Biochemist: The target is an AlwI family type II restriction endonuclease from Clostridium.

Target sequence: MINILNYYDKILDRNHINPSSYFEWNTYRAFNALGGFIKITPNFKIDNDGKPAGDAKPGVADIVINYDKIDLILECSLRSGISQVDYEGNSVYRHSVDLKKSSKKMCLTLFISPTIHDELYEYYADHSNVTIIPLTLSQFKKLIVSVKNKDIEEYLLTIKKNLSYDNFESYDNWKLTIDNYINDL

Starting minibinder sequence: HLSPAEKTAKKNKRGGLFYINFMQEEHPDLDAEELFALIRREGNPKKPHIASITLEDVEFVLQ

This is the structural model for those sequences.
């Protein structure tokens, strides 16, 4: 796991040829290594060597992971600033809604980016009919390290429950709610 | 810039949508009318975000 999480630094190096596709692929291999899923579906393109060959098609989530009790979307983006809100906000929301319509399980979406624009937190808080957790890459790494040898499915269920259940004020400042949770890990 | 009343309405809407989603996930086989009836029966009516939930809100979440 440490080598996988350290590889993000190579992807973010300004000389990387395919940073967007490798960001999705590295996130995929992190969760593939954590295991515990019934099915993992990378929607980004993979070459014959198992390496990333292109971004996911428009209209589909980057990665869908089916566990026994929860279905998970992973959305990965290198966009920053207001274009992140304009380009990613509604698309990630739509993918989350589409999963919820087809799933009879709990649903969770993680949006992972090196930086997160403050208005993106507000956008997803306004759409609390689905659970979308924006994580900076630093927060995501800390979250993955904190899994250690635990059951990843139970860990994801615990995250969803601790962030939002029976406390409607969690969404008053969604960024602060997330930041506080991650800081206490 | 939102007024205090608009801020309160926004908080209640966010909390309401969240609560419907939580209840739907606990009761995945209920339709919108059944889930709304359950929310009215089991939800705490002193909590504004629960009290303000409409059948239309439940239908929106279940679409």
């Amino acid at each position: 796991m440490i080598n996988i999480l350290n590889y993000y630094d190579k992807i973010l190096d300004r000389n990387h040829i395919n940073p967007s596709s490798y960001f999705e692929w590295n996130t995929y291999r992190a969760f593939n290594a954590l295991g515990g899923f019934i099915k993992i579906t990378p929607n980004f393109k993979i070459d014959n060597d198992g390496k990333p060959a292109g971004d996911a098609k428009p209209g589909v989530a980057d990665i869908v992971i089916n566990y026994d009790k929860i279905d998970l979307i992973l959305e990965c983006s290198l966009r920053s600033g207001i274009s992140q809100v304009d380009y990613e906000g509604n698309s990630v929301y739509r993918h989350s809604v589409d999963l919820k319509k087809s799933s009879k399980k709990m649903c969770l979406t993680l949006f992972i980016s090196p930086t997160i624009h403050d208005e993106l937190y507000e956008y997803y808080a306004d759409h609390s009919n689905v659970t979308i957790i924006p994580l900076t890459l630093s927060q995501f790494k800390k979250l993955i390290v904190s899994v250690k040898n635990k059951d990843i499915e139970e860990y994801l269920l615990t995250i969803k429950k601790n962030l939002s259940y029976d406390n409607f004020e969690s969404y008053d400042n969604w960024k602060l709610t997330i930041d506080n949770y991650i800081n206490d890990l | 810039h939102l007024s205090p009343a608009e801020k309160t309405a926004k908080k209640n809407k966010r909390g309401g949508l969240f609560y419907i989603n939580f209840m739907q996930e606990e009761h995945p086989d209920l339709d919108a009318e059944e889930l709304f009836a359950l929310i009215r029966r089991e939800g705490n009516p002193k909590k504004p975000h629960i009290a303000s939930i409409t059948l239309e809100d439940v239908e929106f979440v279940l679409q």

Structural biologist: Every structure and binding outcome here comes from computation, not from measurement.

Biochemist: What does Leu17→Phe/Phe22→Leu do in the binder's first helix?

Structural biologist: Predicted binding is greatly reduced. Leu17 originally rests against the target's Ser128, and Phe22 against its Tyr165. The variant cannot be placed reliably, so crowding at 17 and loss of aromatic packing at 22 are both only possibilities.

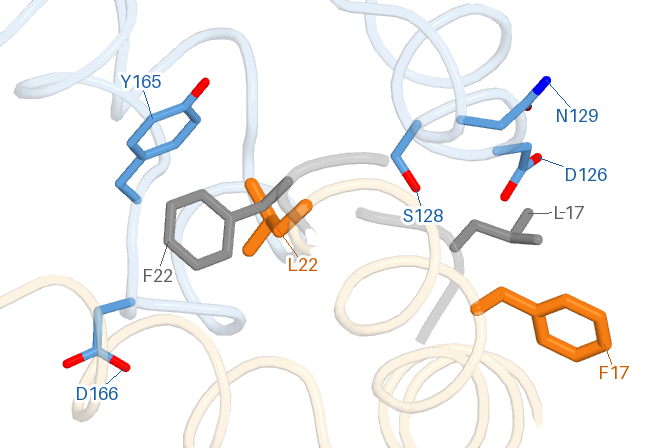
Leu17→Phe/Phe22→Leu overlaid on the starting pose, with old side chains gray, new ones orange, and target residues including Ser128 and Tyr165 blue. Throughout, dashed lines are the polar contacts of just the one model drawn; only those that persist from model to model count as bonds in the text.

Biochemist: And Gln24→Trp/Val61→Ala, in helices 1 and 4?

Structural biologist: This variant is a better predicted binder and becomes the baseline. Gln24 only grazes the target's Lys100, whereas tryptophan lies against its Lys100 and Lys104, plausibly because a broad ring suits lysine's hydrocarbon stem. Ala61 keeps valine's contact with target Asn129 and adds a backbone hydrogen bond to it. The binder's Pro28 also meets target Lys104, and its Gln63 backbone bonds to target Lys101. Neither substitution can take the credit alone.

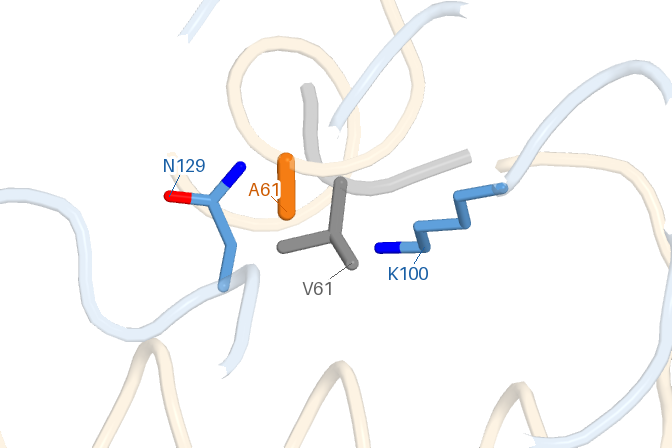
Val61→Ala beside target Lys100 and Asn129.

Biochemist: What about Trp24→His/Ala61→Val at those same positions?

Structural biologist: It comes out behind in the prediction. Histidine trades tryptophan's packing for a hydrogen bond to target Lys100, and valine loses the backbone bond to target Asn129. The binder's Phe60 gains contact with that asparagine, but its Phe18 and Gln63 lose backbone bonds. Either substitution could be responsible.

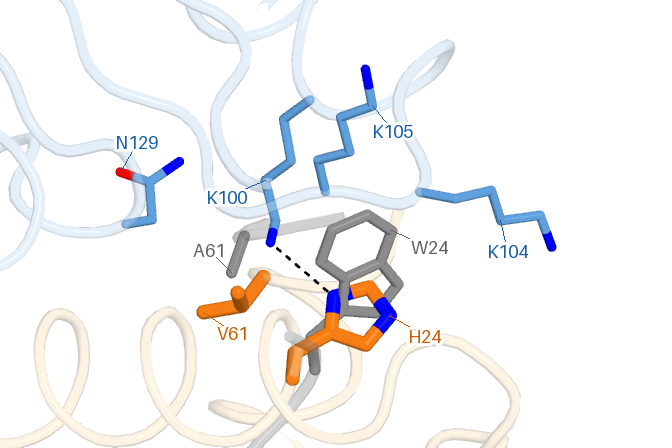
Trp24→His/Ala61→Val with target Lys100, Lys104 and Asn129.

Biochemist: How does Pro28→Ser fare, in the loop after helix 1?

Structural biologist: It is computed to be unfavorable. Proline sits against target Lys104, which serine hardly reaches. Farther away, the binder's Arg14 exchanges its contacts with target Tyr171 for Tyr165, and its Lys11 shifts from target Asp172 toward Asn167 and Glu169. Proline's rigidity may help position the whole helix.

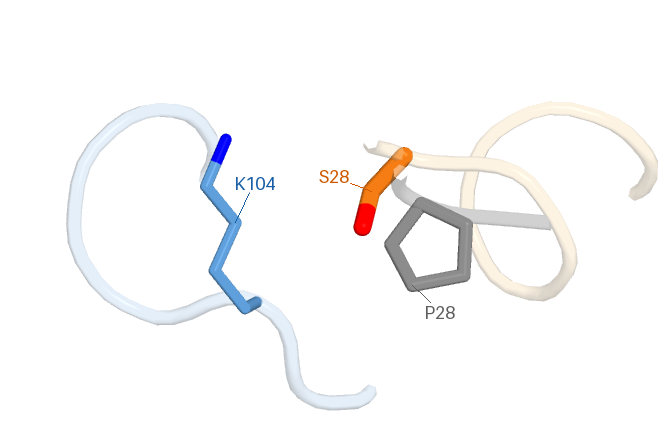
Pro28→Ser next to target Lys104.

Biochemist: And Leu17→Ile, in helix 1?

Structural biologist: That gives a far poorer predicted binder. Leucine fits against the target's Ser128 and Asn129, while the isoleucine variant has no dependable pose. The two residues are the same size, which suggests that branching next to the backbone suits this spot badly.

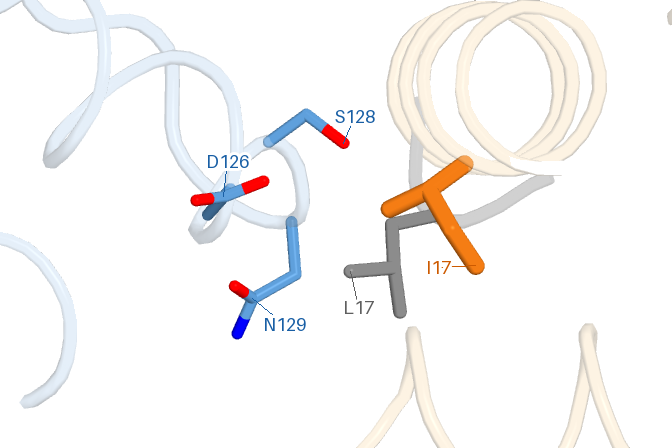
Leu17→Ile near target Asp126, Ser128 and Asn129.

Biochemist: What happens with Lys11→Glu/Glu25→Ile, along the same helix?

Structural biologist: The pair is predicted to weaken binding sharply. In the baseline, Lys11 contacts target Phe168 and Asp172, while Glu25 touches target Met106 and forms a salt bridge with Lys160. No trustworthy complex emerges. Placing an acid beside an aspartate and removing a charge pair could each contribute.

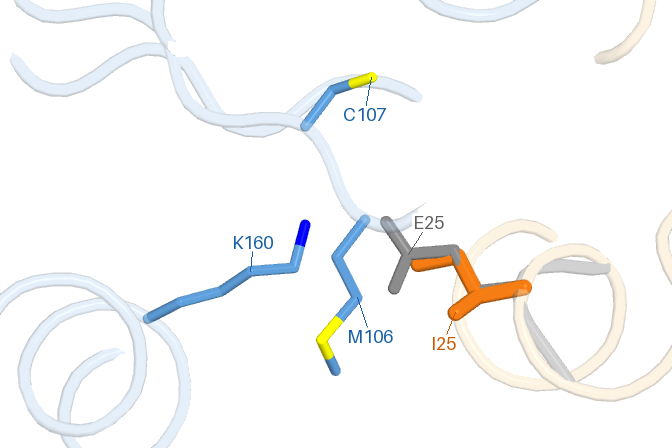
Glu25→Ile overlaid on the baseline pose, with target Met106, Cys107 and Lys160.

Biochemist: What about Phe60→Trp, in helix 4?

Structural biologist: Predicted binding is improved, and Trp60 joins Trp24 and Ala61 in the baseline. Phenylalanine only brushes the target's Tyr93, His127 and Asn129, whereas tryptophan settles against His127, probably because its larger ring reaches farther. The binder's Asn21 also gains hydrogen bonds with target Lys100 and Ser128, and its Lys11 gains contact with target Glu169.

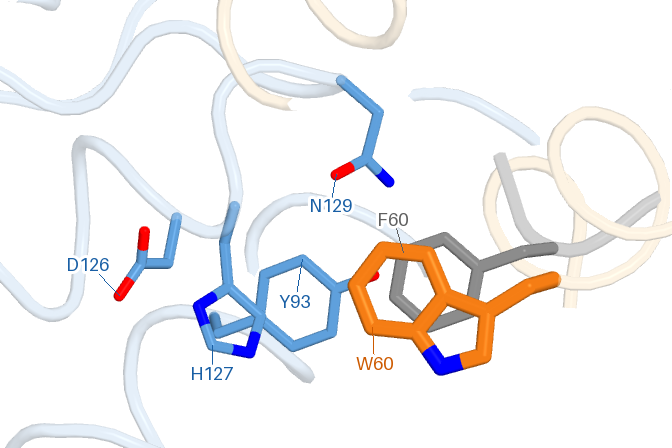
Phe60→Trp among target Tyr93, His127 and Asn129.

Biochemist: How does Asn21→Glu do, in helix 1?

Structural biologist: It comes out far behind in the prediction. Asn21 hydrogen-bonds to the target's Lys100, Thr131 and Ser128 backbone while resting against Asn129. The variant's placement is uncertain, but glutamate is longer and its side chain lacks a hydrogen-bond donor, so it probably cannot reproduce that network.

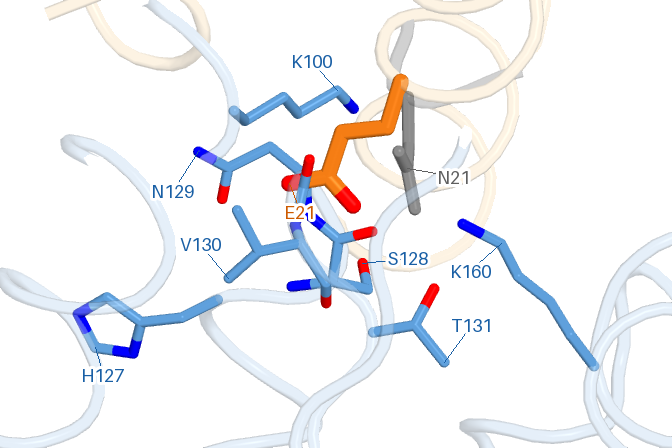
Asn21→Glu overlaid on the baseline pose, with target Lys100, Ser128, Asn129 and Thr131.

Biochemist: And Ala61→Ile, in helix 4?

Structural biologist: It is computed to be strongly unfavorable. Alanine touches target Asn129 and bonds to it through the binder backbone, while isoleucine yields no reliable arrangement. Extra bulk may prevent that close approach.

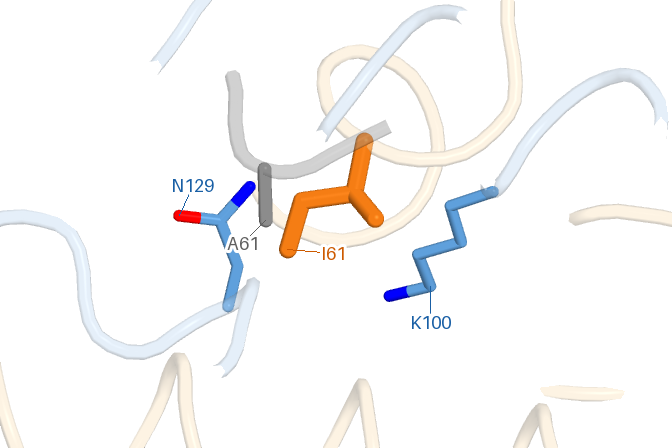
Ala61→Ile beside target Lys100 and Asn129.

Biochemist: What does Asn21→Lys/Trp60→Phe do?

Structural biologist: Predicted binding is greatly reduced, and the binding mode is unresolved. Lysine replaces the compact, hydrogen-bonding amide with a positive charge near target Lys100, and phenylalanine removes the indole that meets target His127. Both may cost something, but their shares cannot be separated.

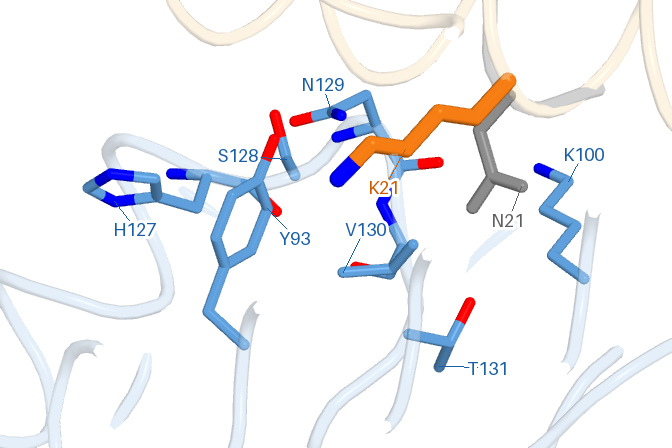
Asn21→Lys overlaid on the baseline pose, with target Lys100, His127, Ser128 and Thr131.

Biochemist: What about Gly15→Met, in helix 1?

Structural biologist: This is a much poorer predicted binder, with no convincing placement. Gly15 just skims target Phe168, so lost contacts hardly explain the result. There may simply be no room for a long side chain.

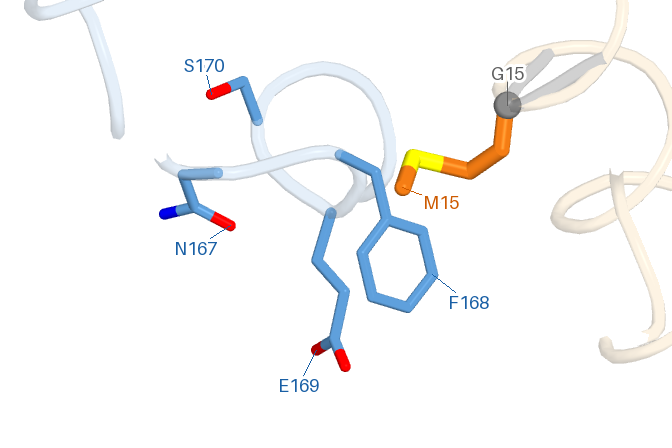
Gly15→Met overlaid on the baseline pose, with target Asn167, Phe168 and Glu169.

Biochemist: And Glu25→Leu?

Structural biologist: It is predicted to weaken binding greatly. Glu25 lies against the target's Lys100 and Met106, hydrogen-bonds to its Cys107 backbone and pairs with its Lys160. The variant has no settled pose. Leucine could supply packing but neither polar interaction, which points to the carboxylate as the important part.

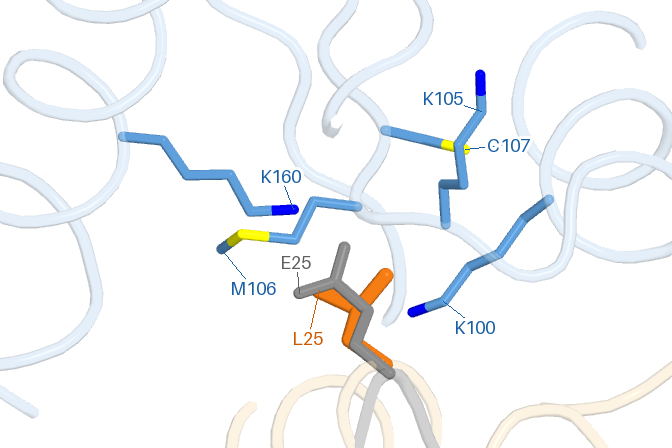
Glu25→Leu overlaid on the baseline pose, with target Lys100, Met106, Cys107 and Lys160.

Biochemist: How does Phe18→Met/Pro28→Arg fare, in helix 1 and the following loop?

Structural biologist: The prediction puts it far behind, without a credible complex. Phe18 nestles among the target's Ser164, Tyr165, Phe168 and Tyr171, and Pro28 both touches target Lys104 and bonds to it through the backbone. Methionine may fill the aromatic patch poorly, or arginine may repel the lysine.

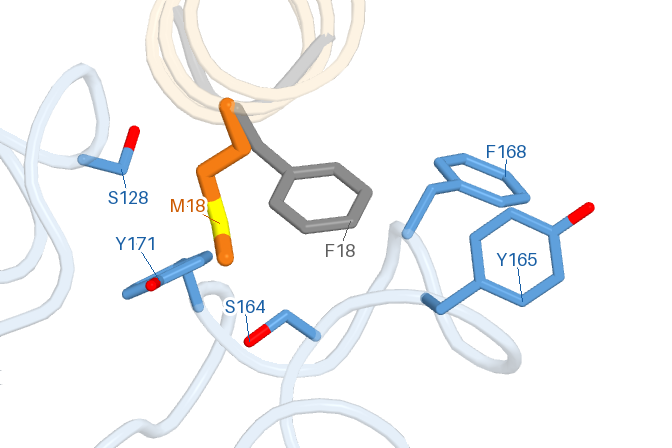
Phe18→Met overlaid on the baseline pose, with target Ser164, Tyr165, Phe168 and Tyr171.

Biochemist: What happens with Ala61→His?

Structural biologist: Predicted binding is sharply reduced. No dependable contacts can be assigned to histidine, but its ring may be too large for the place alanine occupies against target Asn129.

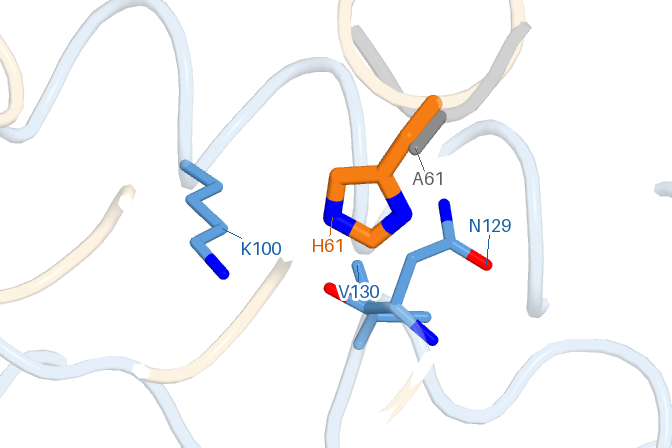
Ala61→His overlaid on the baseline pose, with target Lys100, Asn129 and Val130.

Biochemist: And Phe18→Val/Asn21→Met?

Structural biologist: The combination is computed to be highly unfavorable and leaves the pose in doubt. Valine lacks the ring that reaches the target's aromatic patch, and methionine lacks the amide that bonds to target Lys100 and Thr131. Either loss might suffice.

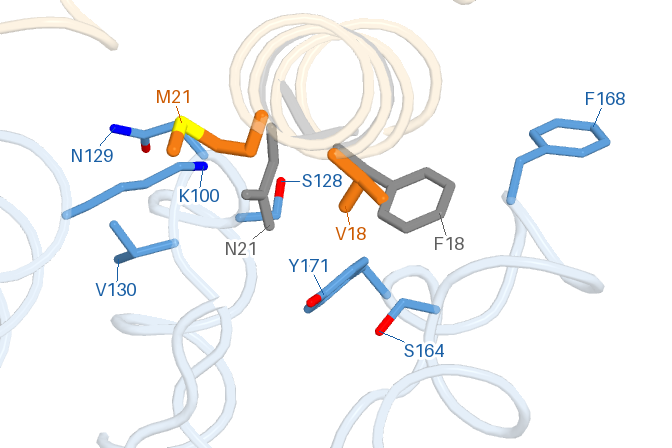
Phe18→Val/Asn21→Met overlaid on the baseline pose, with target Lys100, Ser128, Phe168 and Tyr171.

Biochemist: What about Glu25→Leu/Leu62→Met, in helices 1 and 4?

Structural biologist: It is a far poorer predicted binder, again with no reliable placement. Leu62 bonds to target Lys101 through its backbone, which methionine could in principle also do. Glu25→Leu already causes a large predicted loss alone, so this says little about position 62.

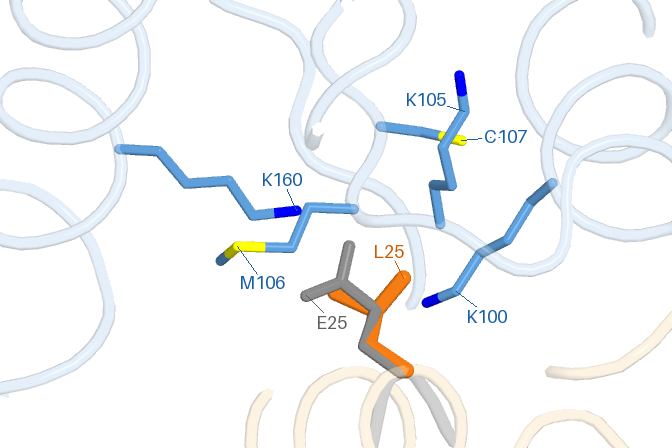
Glu25→Leu overlaid on the baseline pose, near target Met106, Cys107 and Lys160.

Biochemist: How does Ala61→Lys do?

Structural biologist: It is predicted to weaken binding severely, and its contacts are uncertain. Hydrophobic, aromatic and charged replacements all fare badly here, suggesting that alanine's small size is what suits the approach to target Asn129.

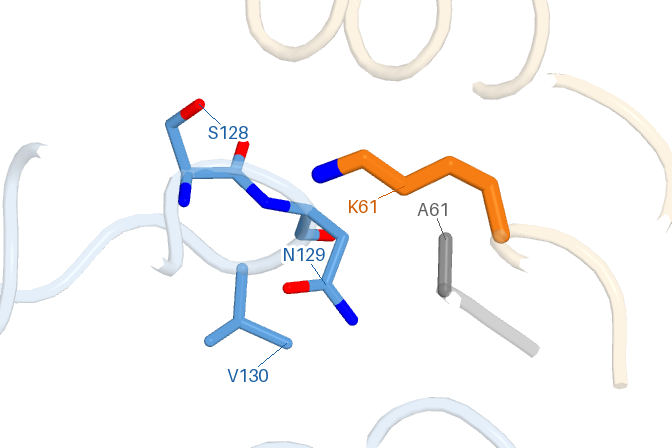
Ala61→Lys near target Ser128, Asn129 and Val130.

Biochemist: Which design is best overall?

Structural biologist: The one carrying Gln24→Trp/Phe60→Trp/Val61→Ala. It is a far better predicted binder than the start, with a confidently modelled interface.

Final sequence: HLSPAEKTAKKNKRGGLFYINFMWEEHPDLDAEELFALIRREGNPKKPHIASITLEDVEWALQ

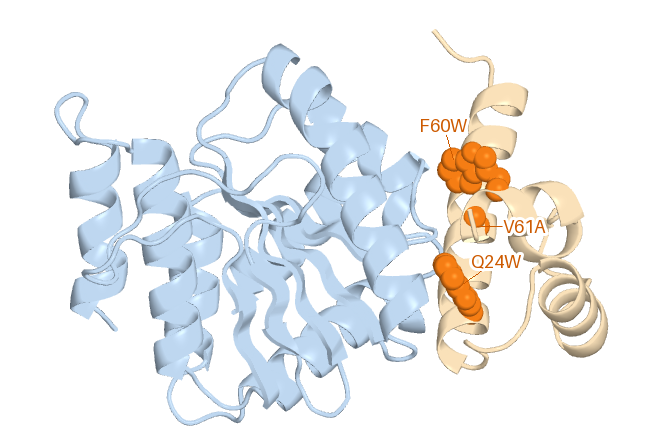
The final complex, with the target pale blue, the binder pale orange and side chains that differ from the start as orange spheres.

Biochemist: So what does this target want from a binder?

Structural biologist: The predictions favor an interface carried mainly by helix 1. The binder's basic Lys10, Lys11 and Arg14 pair with the target's acidic Glu122, Asp126 and Glu169, while its aromatic Phe18 and Phe22, with His49 from helix 3, cover the patch around target Tyr165 and Phe168. Those roles rest on modelled contacts, since no variant isolates them.

Single substitutions support keeping the binder's tiny Gly15, Leu17 against the target's Ser128 loop, Asn21 for its hydrogen bonds, acidic Glu25 opposite target Lys160, and Pro28 in the loop. Helix 4 does best with a large ring at 60 and a small side chain at 61. Trp24 against the target's lysines is also favored, though its gain appears only together with Ala61. The predictions argue against bulk at 15 or 61, isoleucine at 17, longer or charged residues at 21, and hydrophobic replacements at 25.